# A minibinder along the strands of Protein U

The target was Protein U from Myxococcus xanthus, possibly a single domain of it. Its site consisted mainly of β-strands and their adjoining loops.

Target sequence: ATATANLNVTANVGGACSIGSGAGGGTLNFGTYDPVVVNSALGVDLFGTGSLSVQCTLLSTAVITLGQGLYPAAGSTAAVPLRRMRNAASTDYLSYFLYMDVTRLIAWGNTSGTGLPFLGLGLPVPVQVYGTVPRGQNVPSGTYNDTVVATITF

Starting 90-residue minibinder: QSAAGKITSKTTTNKNGKTIKTTSLPINANAKVKNGKGNTPRARRDQRNGSPSERRMIRRRRRSARRHARRSRRFLLKSMLIDEEELRRQ

This is the structural model for those sequences.
């Protein structure tokens, strides 16, 4: 005689996402800011772009947010970041803004309502970060840096 | 200056039993300033007191943030597969 029993096997596959640096290795390099001529108050803003590589499982949903940076200006909030880069040799700051669109109209914040919604395609997708350093900032010469944490929530 | 360069991940469970996961990556922003103006009396005063330019930029950011909230809502609806309530919960 043979005794048998049923084993019920079930599995649920949840969505998964990963985030990495895209072209440029996790750097948004604005280049040279000239407060005297090119980027003076009568000149033009300085633009830059960075790239992320984002992958989520097919049809899963996520939101990508960008932090306030290391040196937020007074009044900065997660929803409305006021980001600054800092001079490597001093406590001088250069304000800059990050956007999710190429026309630089939609600011990139650090809340679910101010981040970039993302729909997974099951493969890595380049996601661009658009930056602006406004003209007319009276700051000393030097190298200015900031670190902004990109977070994908799923 | 901290945790630059590290990818970090975190998993939490909310009180409804839903698992929320995050993965984070630091991004470096940089610029080089040439012909700087920082040592003039006006520049030093602006650093201490907040320049007119900084105050104008803050006002512009507030206006842009209000427009962003409206556009973000429309953008999410156009994404078709992302429920607005799901995004608010995150």
């Amino acid at each position: 005689a043979t005794a048998t029993a049923n084993l019920n096997v079930t599995a649920n596959v949840g969505g998964a996402c990963s985030i990495g640096s895209g072209a440029g290795g996790g750097t948004l390099n604005f280049g040279t800011y000239d407060p005297v001529v090119v980027n003076s108050a009568l000149g033009v803003d300085l633009f830059g772009t960075g790239s992320l590589s984002v992958q989520c499982t097919l049809l899963s949903t996520a939101v990508i947010t960008l932090g306030q940076g290391l040196y937020p200006a007074a009044g900065s909030t997660a929803a409305v970041p006021l980001r600054r880069m800092r001079n490597a040799a001093s406590t001088d700051y250069l304000s800059y803004f990050l956007y999710m669109d190429v026309t630089r109209l939609i600011a990139w914040g650090n809340t679910s309502g101010t981040g970039l919604p993302f729909l997974g395609l099951g493969l890595p997708v380049p996601v661009q970060v658009y930056g602006t350093v406004p003209r007319g900032q009276n700051v000393p010469s030097g190298t200015y840096n900031d670190t902004v944490v990109a977070t994908i929530t799923f | 200056q901290s945790a630059a360069g590290k990818i970090t991940s975190k998993t939490t469970t909310n009180k409804n039993g839903k698992t929320i996961k995050t993965t984070s990556l630091p991004i470096n922003a940089n610029a080089k300033v040439k012909n700087g103006k920082g040592n003039t009396p006006r520049a030093r005063r602006d650093q201490r007191n907040g320049s007119p330019s900084e105050r104008r930029m803050i006002r512009r950011r507030r206006r842009s943030a209000r427009r962003h909230a409206r556009r973000s809502r429309r953008f999410l609806l156009k994404s078709m597969l992302i429920d607005e309530e799901e995004l608010r919960r995150q």

Nothing was measured at the bench; all structures and effects on binding were computed.

In the starting model, the binder's second strand, Lys21 to Val33, paired with the target's backbone from Phe154 back to Gly142, and on its other edge from Gly26 to Tyr33. The following binder loop lay by target Ser141, and the second helix crossed target Phe97, Met100 and Pro117. Each trial modified the baseline, meaning the best design so far.

## The paired strand and its flanks

Trial 1 combined N30H, K37F and G38W. Binder Asn30 paired with target Leu28 and Phe30, while loop residues Lys37 and Gly38 grazed target Val139 and Pro140. Given these swaps, the variant was expected to bind better than the start, and it became the baseline. The pose shifted: His30 hydrogen-bonded to target Asn145, Phe37 covered target Asn138 to Pro140, and Trp38 had no steady partner. The added contacts may have helped, but no swap was tested alone.

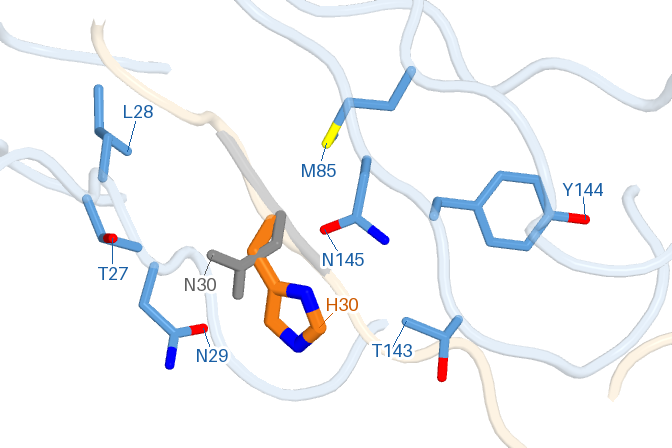
N30H near target Asn29, Thr143 and Asn145, with the old side chain gray, the new one orange and target residues blue. These views use one predicted model apiece and draw its polar contacts as dashes; the discussion ignores those that don't recur across predictions.

Trial 2 made S2E, I7N, T23R and A31F. Binder Ser2 had hydrogen-bonded to target Gly25, Ile7 and Thr23 lay by target Ile19, and Ala31 rested on target Met85. According to the model, this set likely diminished binding greatly. No reliable pose emerged. A ring at position 31 may have been too bulky for the strand to seat, although the other swaps could have contributed.

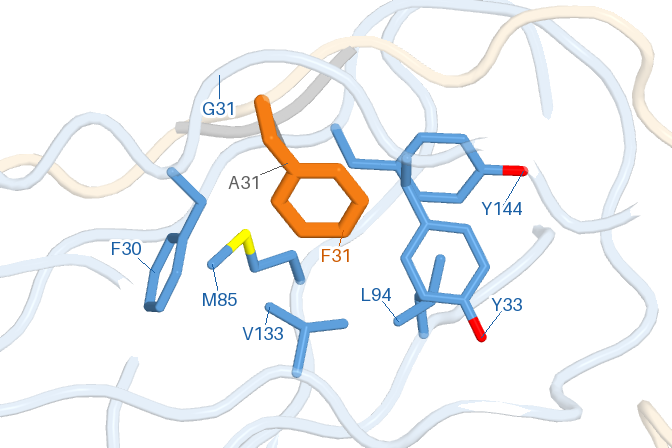
A31F among target Phe30, Met85 and Tyr144.

Trial 3 tested S2M, S24F and S72I. Binder Ser2 and Ser24 had hydrogen-bonded to target Gly25 and Thr151 respectively, and helical Ser72 brushed target Gly113. In the prediction, the variant seemed to bind less strongly than the baseline. Both hydrogen bonds disappeared, Phe24 lay on target Thr147 and Val149, and binder Thr19 replaced Lys21 opposite target Phe154. This slip in strand register plausibly outweighed the new packing.

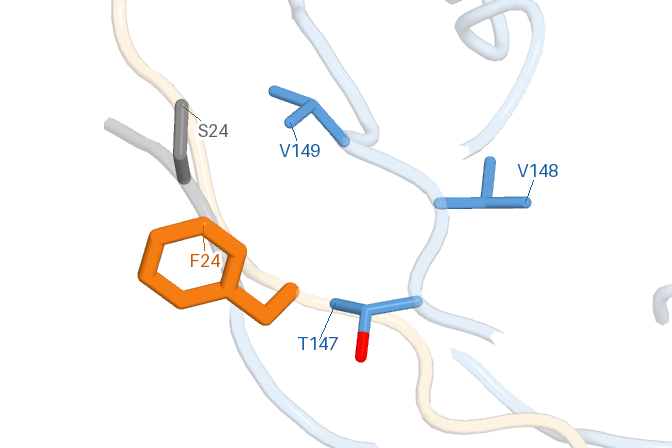
S24F beside target Thr147, Val148 and Val149, with the old binder overlaid on the new pose.

Trial 4 put L25F, P26Y and A31V into the strand, where the old residues met target Gly20, Val149 (lightly) and Met85 respectively. Once these were introduced, the modelled interaction weakened. Yet each touched more of the target: Phe25 reached Leu52, Tyr26 covered Thr147 and Val149, and Val31 added Phe30. Binder Asn28 lost its hydrogen bond to target Thr147, so crowding may have cost more than the extra surface returned.

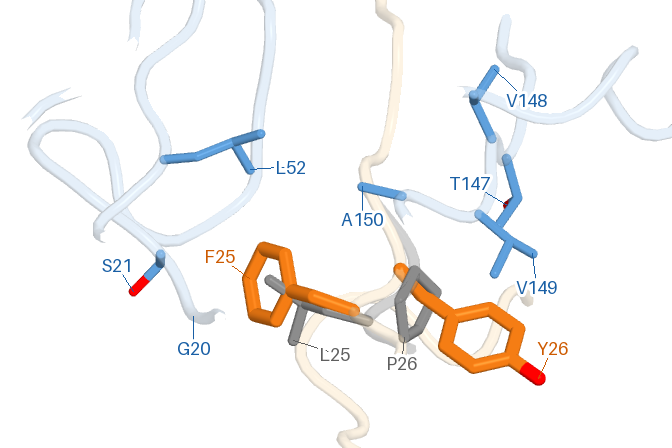
L25F and P26Y near target Gly20, Leu52, Thr147 and Val149.

Trial 5 paired F37N with H68A. Binder Phe37 had covered target Asn138 to Pro140, and helical His68 skimmed target Tyr99 and Leu105. The calculation suggested essentially unchanged binding, and the baseline stayed. Both new residues made only glancing contact, while binder Trp38 settled against target Val36 and Asn138, perhaps compensating for the missing phenyl ring.

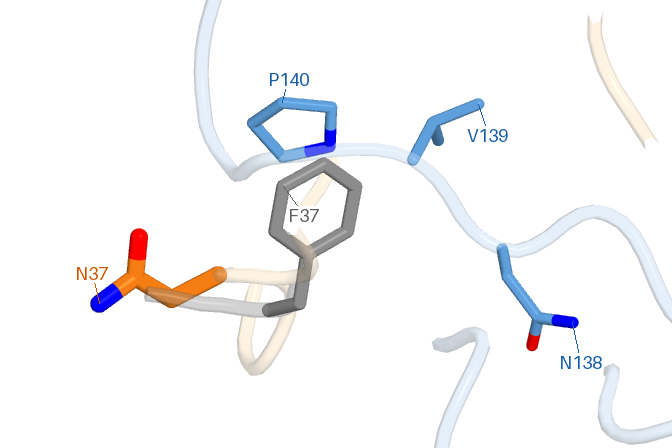
F37N beside target Asn138, Val139 and Pro140.

Trial 6 combined A4S, T23I, F37N and P52R. Binder Thr23 had paired with target Ile152, Ala4 grazed target Gly25, Phe37 lay on target Val139, and Pro52 had no regular partner. With these swaps, binding was expected to fall short of the baseline. Ile23 paired with target Ala150 instead, and the other new residues held no steady contact. Another register slip was a plausible cause.

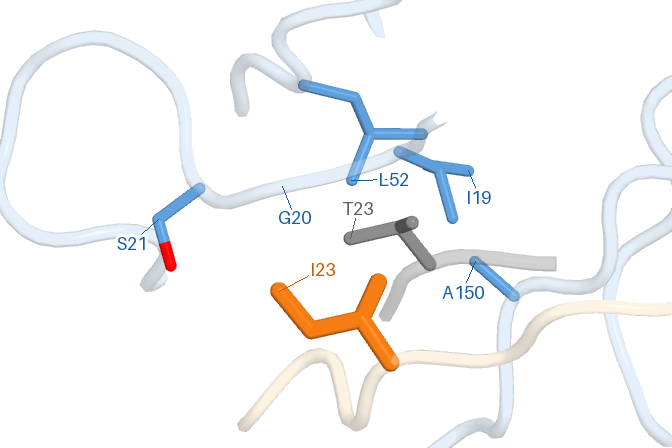
T23I near target Ile19, Gly20 and Ala150, with the old binder overlaid on the new pose.

Trial 7 made A4F, G5S, A31Y and D83Q. Binder Ala31 had sat against target Met85, while loop residues Ala4, Gly5 and Asp83 touched little or nothing. The model indicated that binding likely diminished. It could not place the binder with confidence, so contacts offered no explanation, though the result again fitted limited room at position 31.

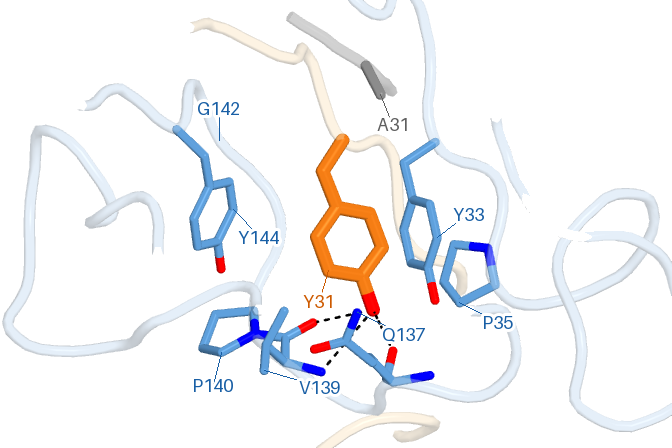
A31Y with target Tyr33, Pro35 and Tyr144, the old binder overlaid on the new pose.

## The strand's end and the adjoining loop

Trial 8 joined A29W and N35M. Binder Ala29 had nestled against target Met85 and Tyr96, and Asn35 hydrogen-bonded to target Asp34. The variant appeared, by prediction, to bind far less strongly than the baseline. Its pose was unresolved. Tryptophan probably overfilled an alanine-sized space, but losing the polar side chain at 35 may also have mattered.

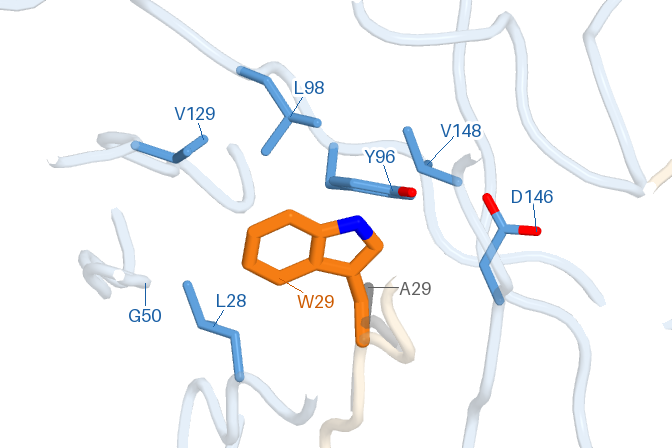
A29W among target Leu28, Tyr96 and Val148.

Trial 9 introduced K32D and V33Y. Binder Lys32 had paired with the backbone of target Gly31 and Tyr33, and binder Val33 lay among target Pro35, Val139 and Tyr144. With both swaps in, the computed interaction persisted at about the same strength, and neither was kept. Asp32 hydrogen-bonded to target Thr143, and the new tyrosine to the backbone of target Gln137 and Val139. Binder Asn35 lost its hydrogen bonds, possibly cancelling those gains.

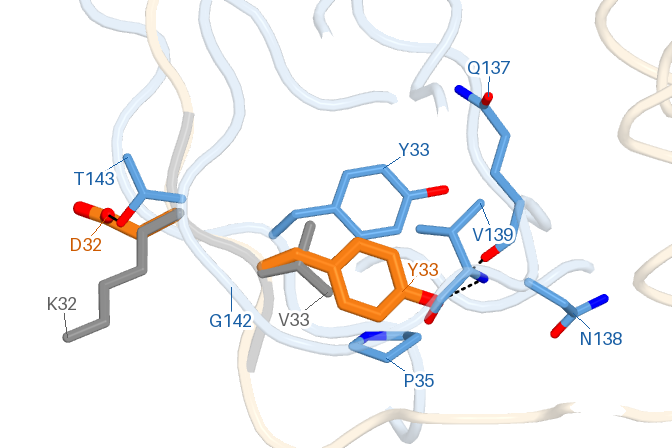
V33Y and K32D near target Pro35, Gln137, Val139 and Thr143.

Trial 10 tested G36L, R73Q and L76W. The backbone of binder Gly36 had bonded to target Ser141; on the helix, Arg73 grazed target Gly113 and Leu76 rested on target Pro117. Evaluating the set suggested poorer predicted binding. Trp76 kept the same partner and Gln73 had none. Leu36 met target Pro35 and Val36, while binder Asn35 let go of target Asp34 and Val36, so replacing the flexible glycine may have disturbed the loop.

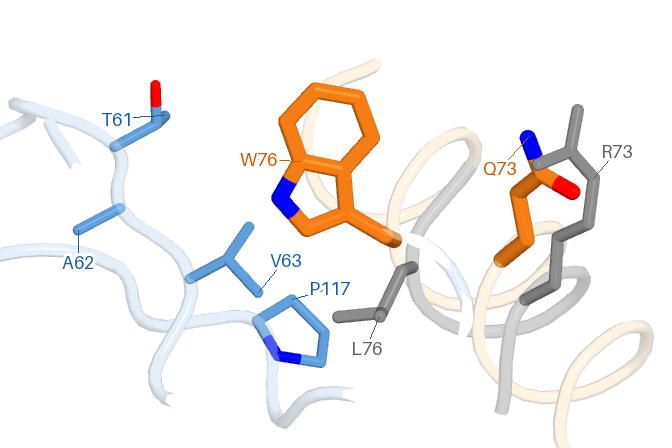
L76W and R73Q with target Thr61, Ala62 and Pro117, the old binder overlaid on the new pose.

## The second helix, loop and strand

Trial 11 made N35Y, S72Y and R73Y. Binder Asn35 had engaged target Asp34 and Val36, while Ser72 and Arg73 lightly met target Gly113. Given these tyrosines, binding was expected to roughly equal the baseline, which was retained. The pose moved, bringing both helix tyrosines onto target Val37, while Tyr35 kept only its backbone bond to target Ser141. Gains and losses apparently balanced.

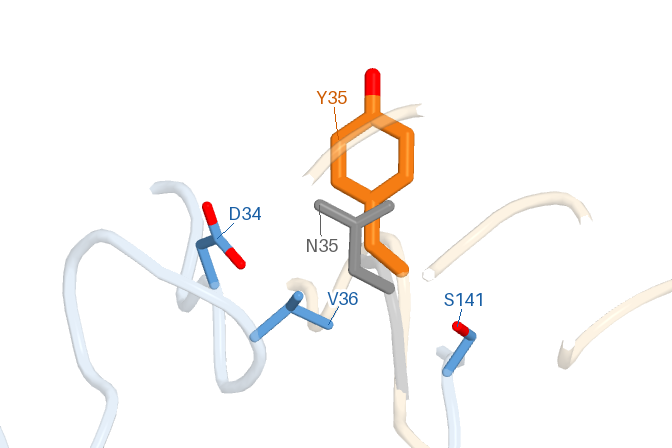
N35Y beside target Asp34, Val36 and Ser141.

Trial 12 combined the reversions H30N and F37K with K32T and E54V. Binder His30 had bonded to target Asn145, Phe37 covered target Asn138 to Pro140, Lys32 paired through its backbone, and helical Glu54 scarcely reached target Asn138. From the model, these swaps likely enhanced binding, and all entered the baseline. Val54 lay against target Ser95, Pro134 and Gln137, while positions 30, 32 and 37 kept their backbone pairing. Trading a charge for compact nonpolar packing at 54 may have helped, though it was not isolated.

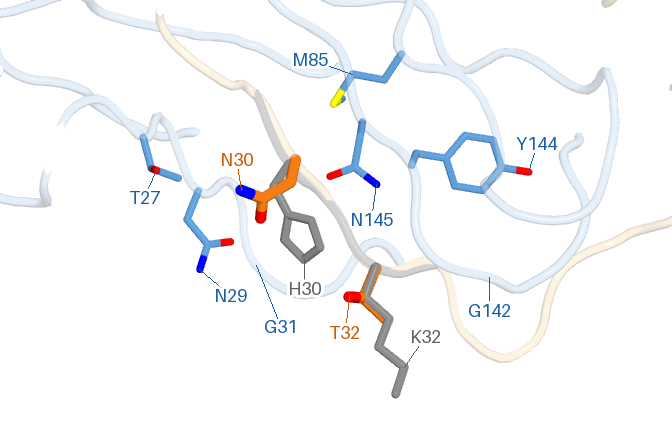
H30N and K32T near target Asn29, Gly31 and Asn145.

Trial 13 paired the reversion T32K with R61A. Binder Thr32 had made backbone bonds to target Gly31 and Tyr33, and helical Arg61 leaned on target Phe97 and Ala107. The modelled variant seemed to bind more strongly, and it became the baseline. Lys32 preserved the pairing, Ala61 only brushed the target, and binder Trp38 gained target Val139. Removing a long, charged side chain perhaps eased the helix onto a nonpolar patch, but the contacts did not establish that.

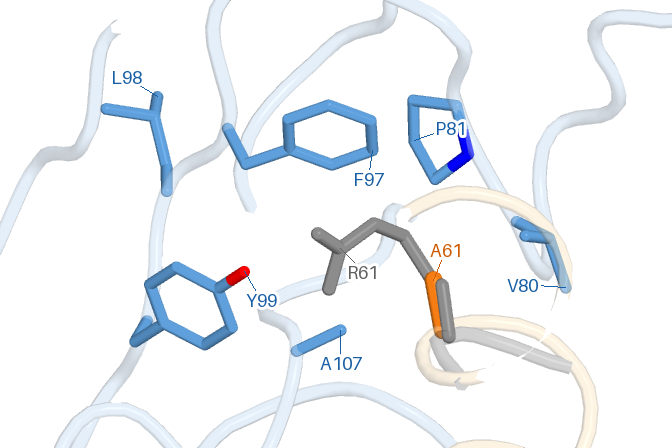
R61A near target Val80, Phe97 and Ala107.

Trial 14 tested T23S and N35L. Binder Thr23 had touched target Ile19 and paired with Ile152, while binder Asn35 met target Val36 and Ser141. Once these swaps were made, the predicted interaction weakened sharply. Ser23 paired with target Ala150, binder Lys21 lost its pairing with target Phe154, and Leu35 hardly made contact. A slipped strand and a loosened loop could both have contributed.

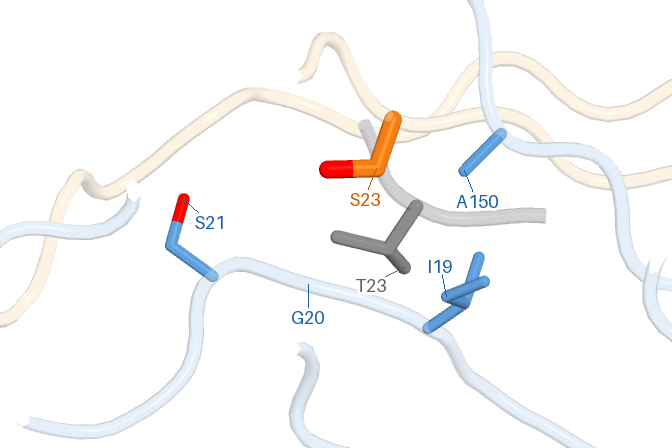
T23S near target Ile19, Gly20 and Ala150, with the old binder overlaid on the new pose.

## The whole interface

The best design came from trial 13: QSAAGKITSKTTTNKNGKTIKTTSLPINANAKVKNGKWNTPRARRDQRNGSPSVRRMIRRARRSARRHARRSRRFLLKSMLIDEEELRRQ

It had a confidently modelled interface and was predicted to bind far better than the start. After the reversions, only G38W, E54V and R61A remained, with Trp38 lying on target Val139 and Pro140.

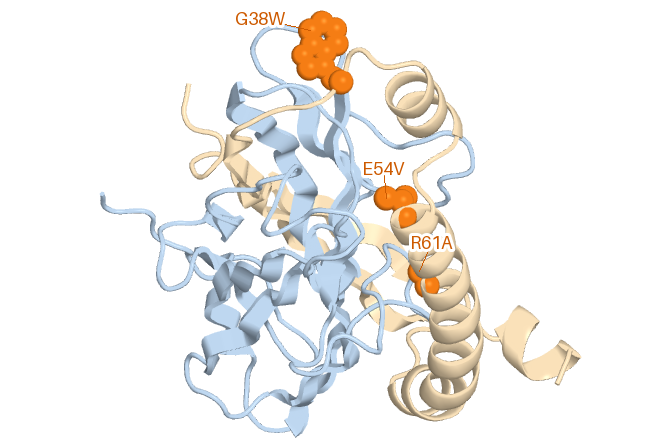
The final complex, with the target pale blue, the binder pale orange and side chains that differ from the start as orange spheres.

The predictions favored a binder whose residues 21 to 33 stayed in register, with Lys21 opposite target Phe154 and Thr23 opposite target Ile152. That strand carried hydroxyl side chains at 23 and 24, aliphatic ones at 25, 27 and 33, and alanines at 29 and 31 against target Met85. Positions 30, 32 and 37, bonded through their backbones, accepted some variety, and 33 accommodated tyrosine.

Beyond the strand, the favored combination was Asn35, Gly36 and Trp38 in the loop, with small nonpolar helix residues at 54 and 61 facing target Pro134 and Phe97. Although swaps always came in groups, the predictions argued against enlarging 29 or 31, crowding 24 to 26, replacing Thr23, or gaining side-chain contact at the expense of strand register.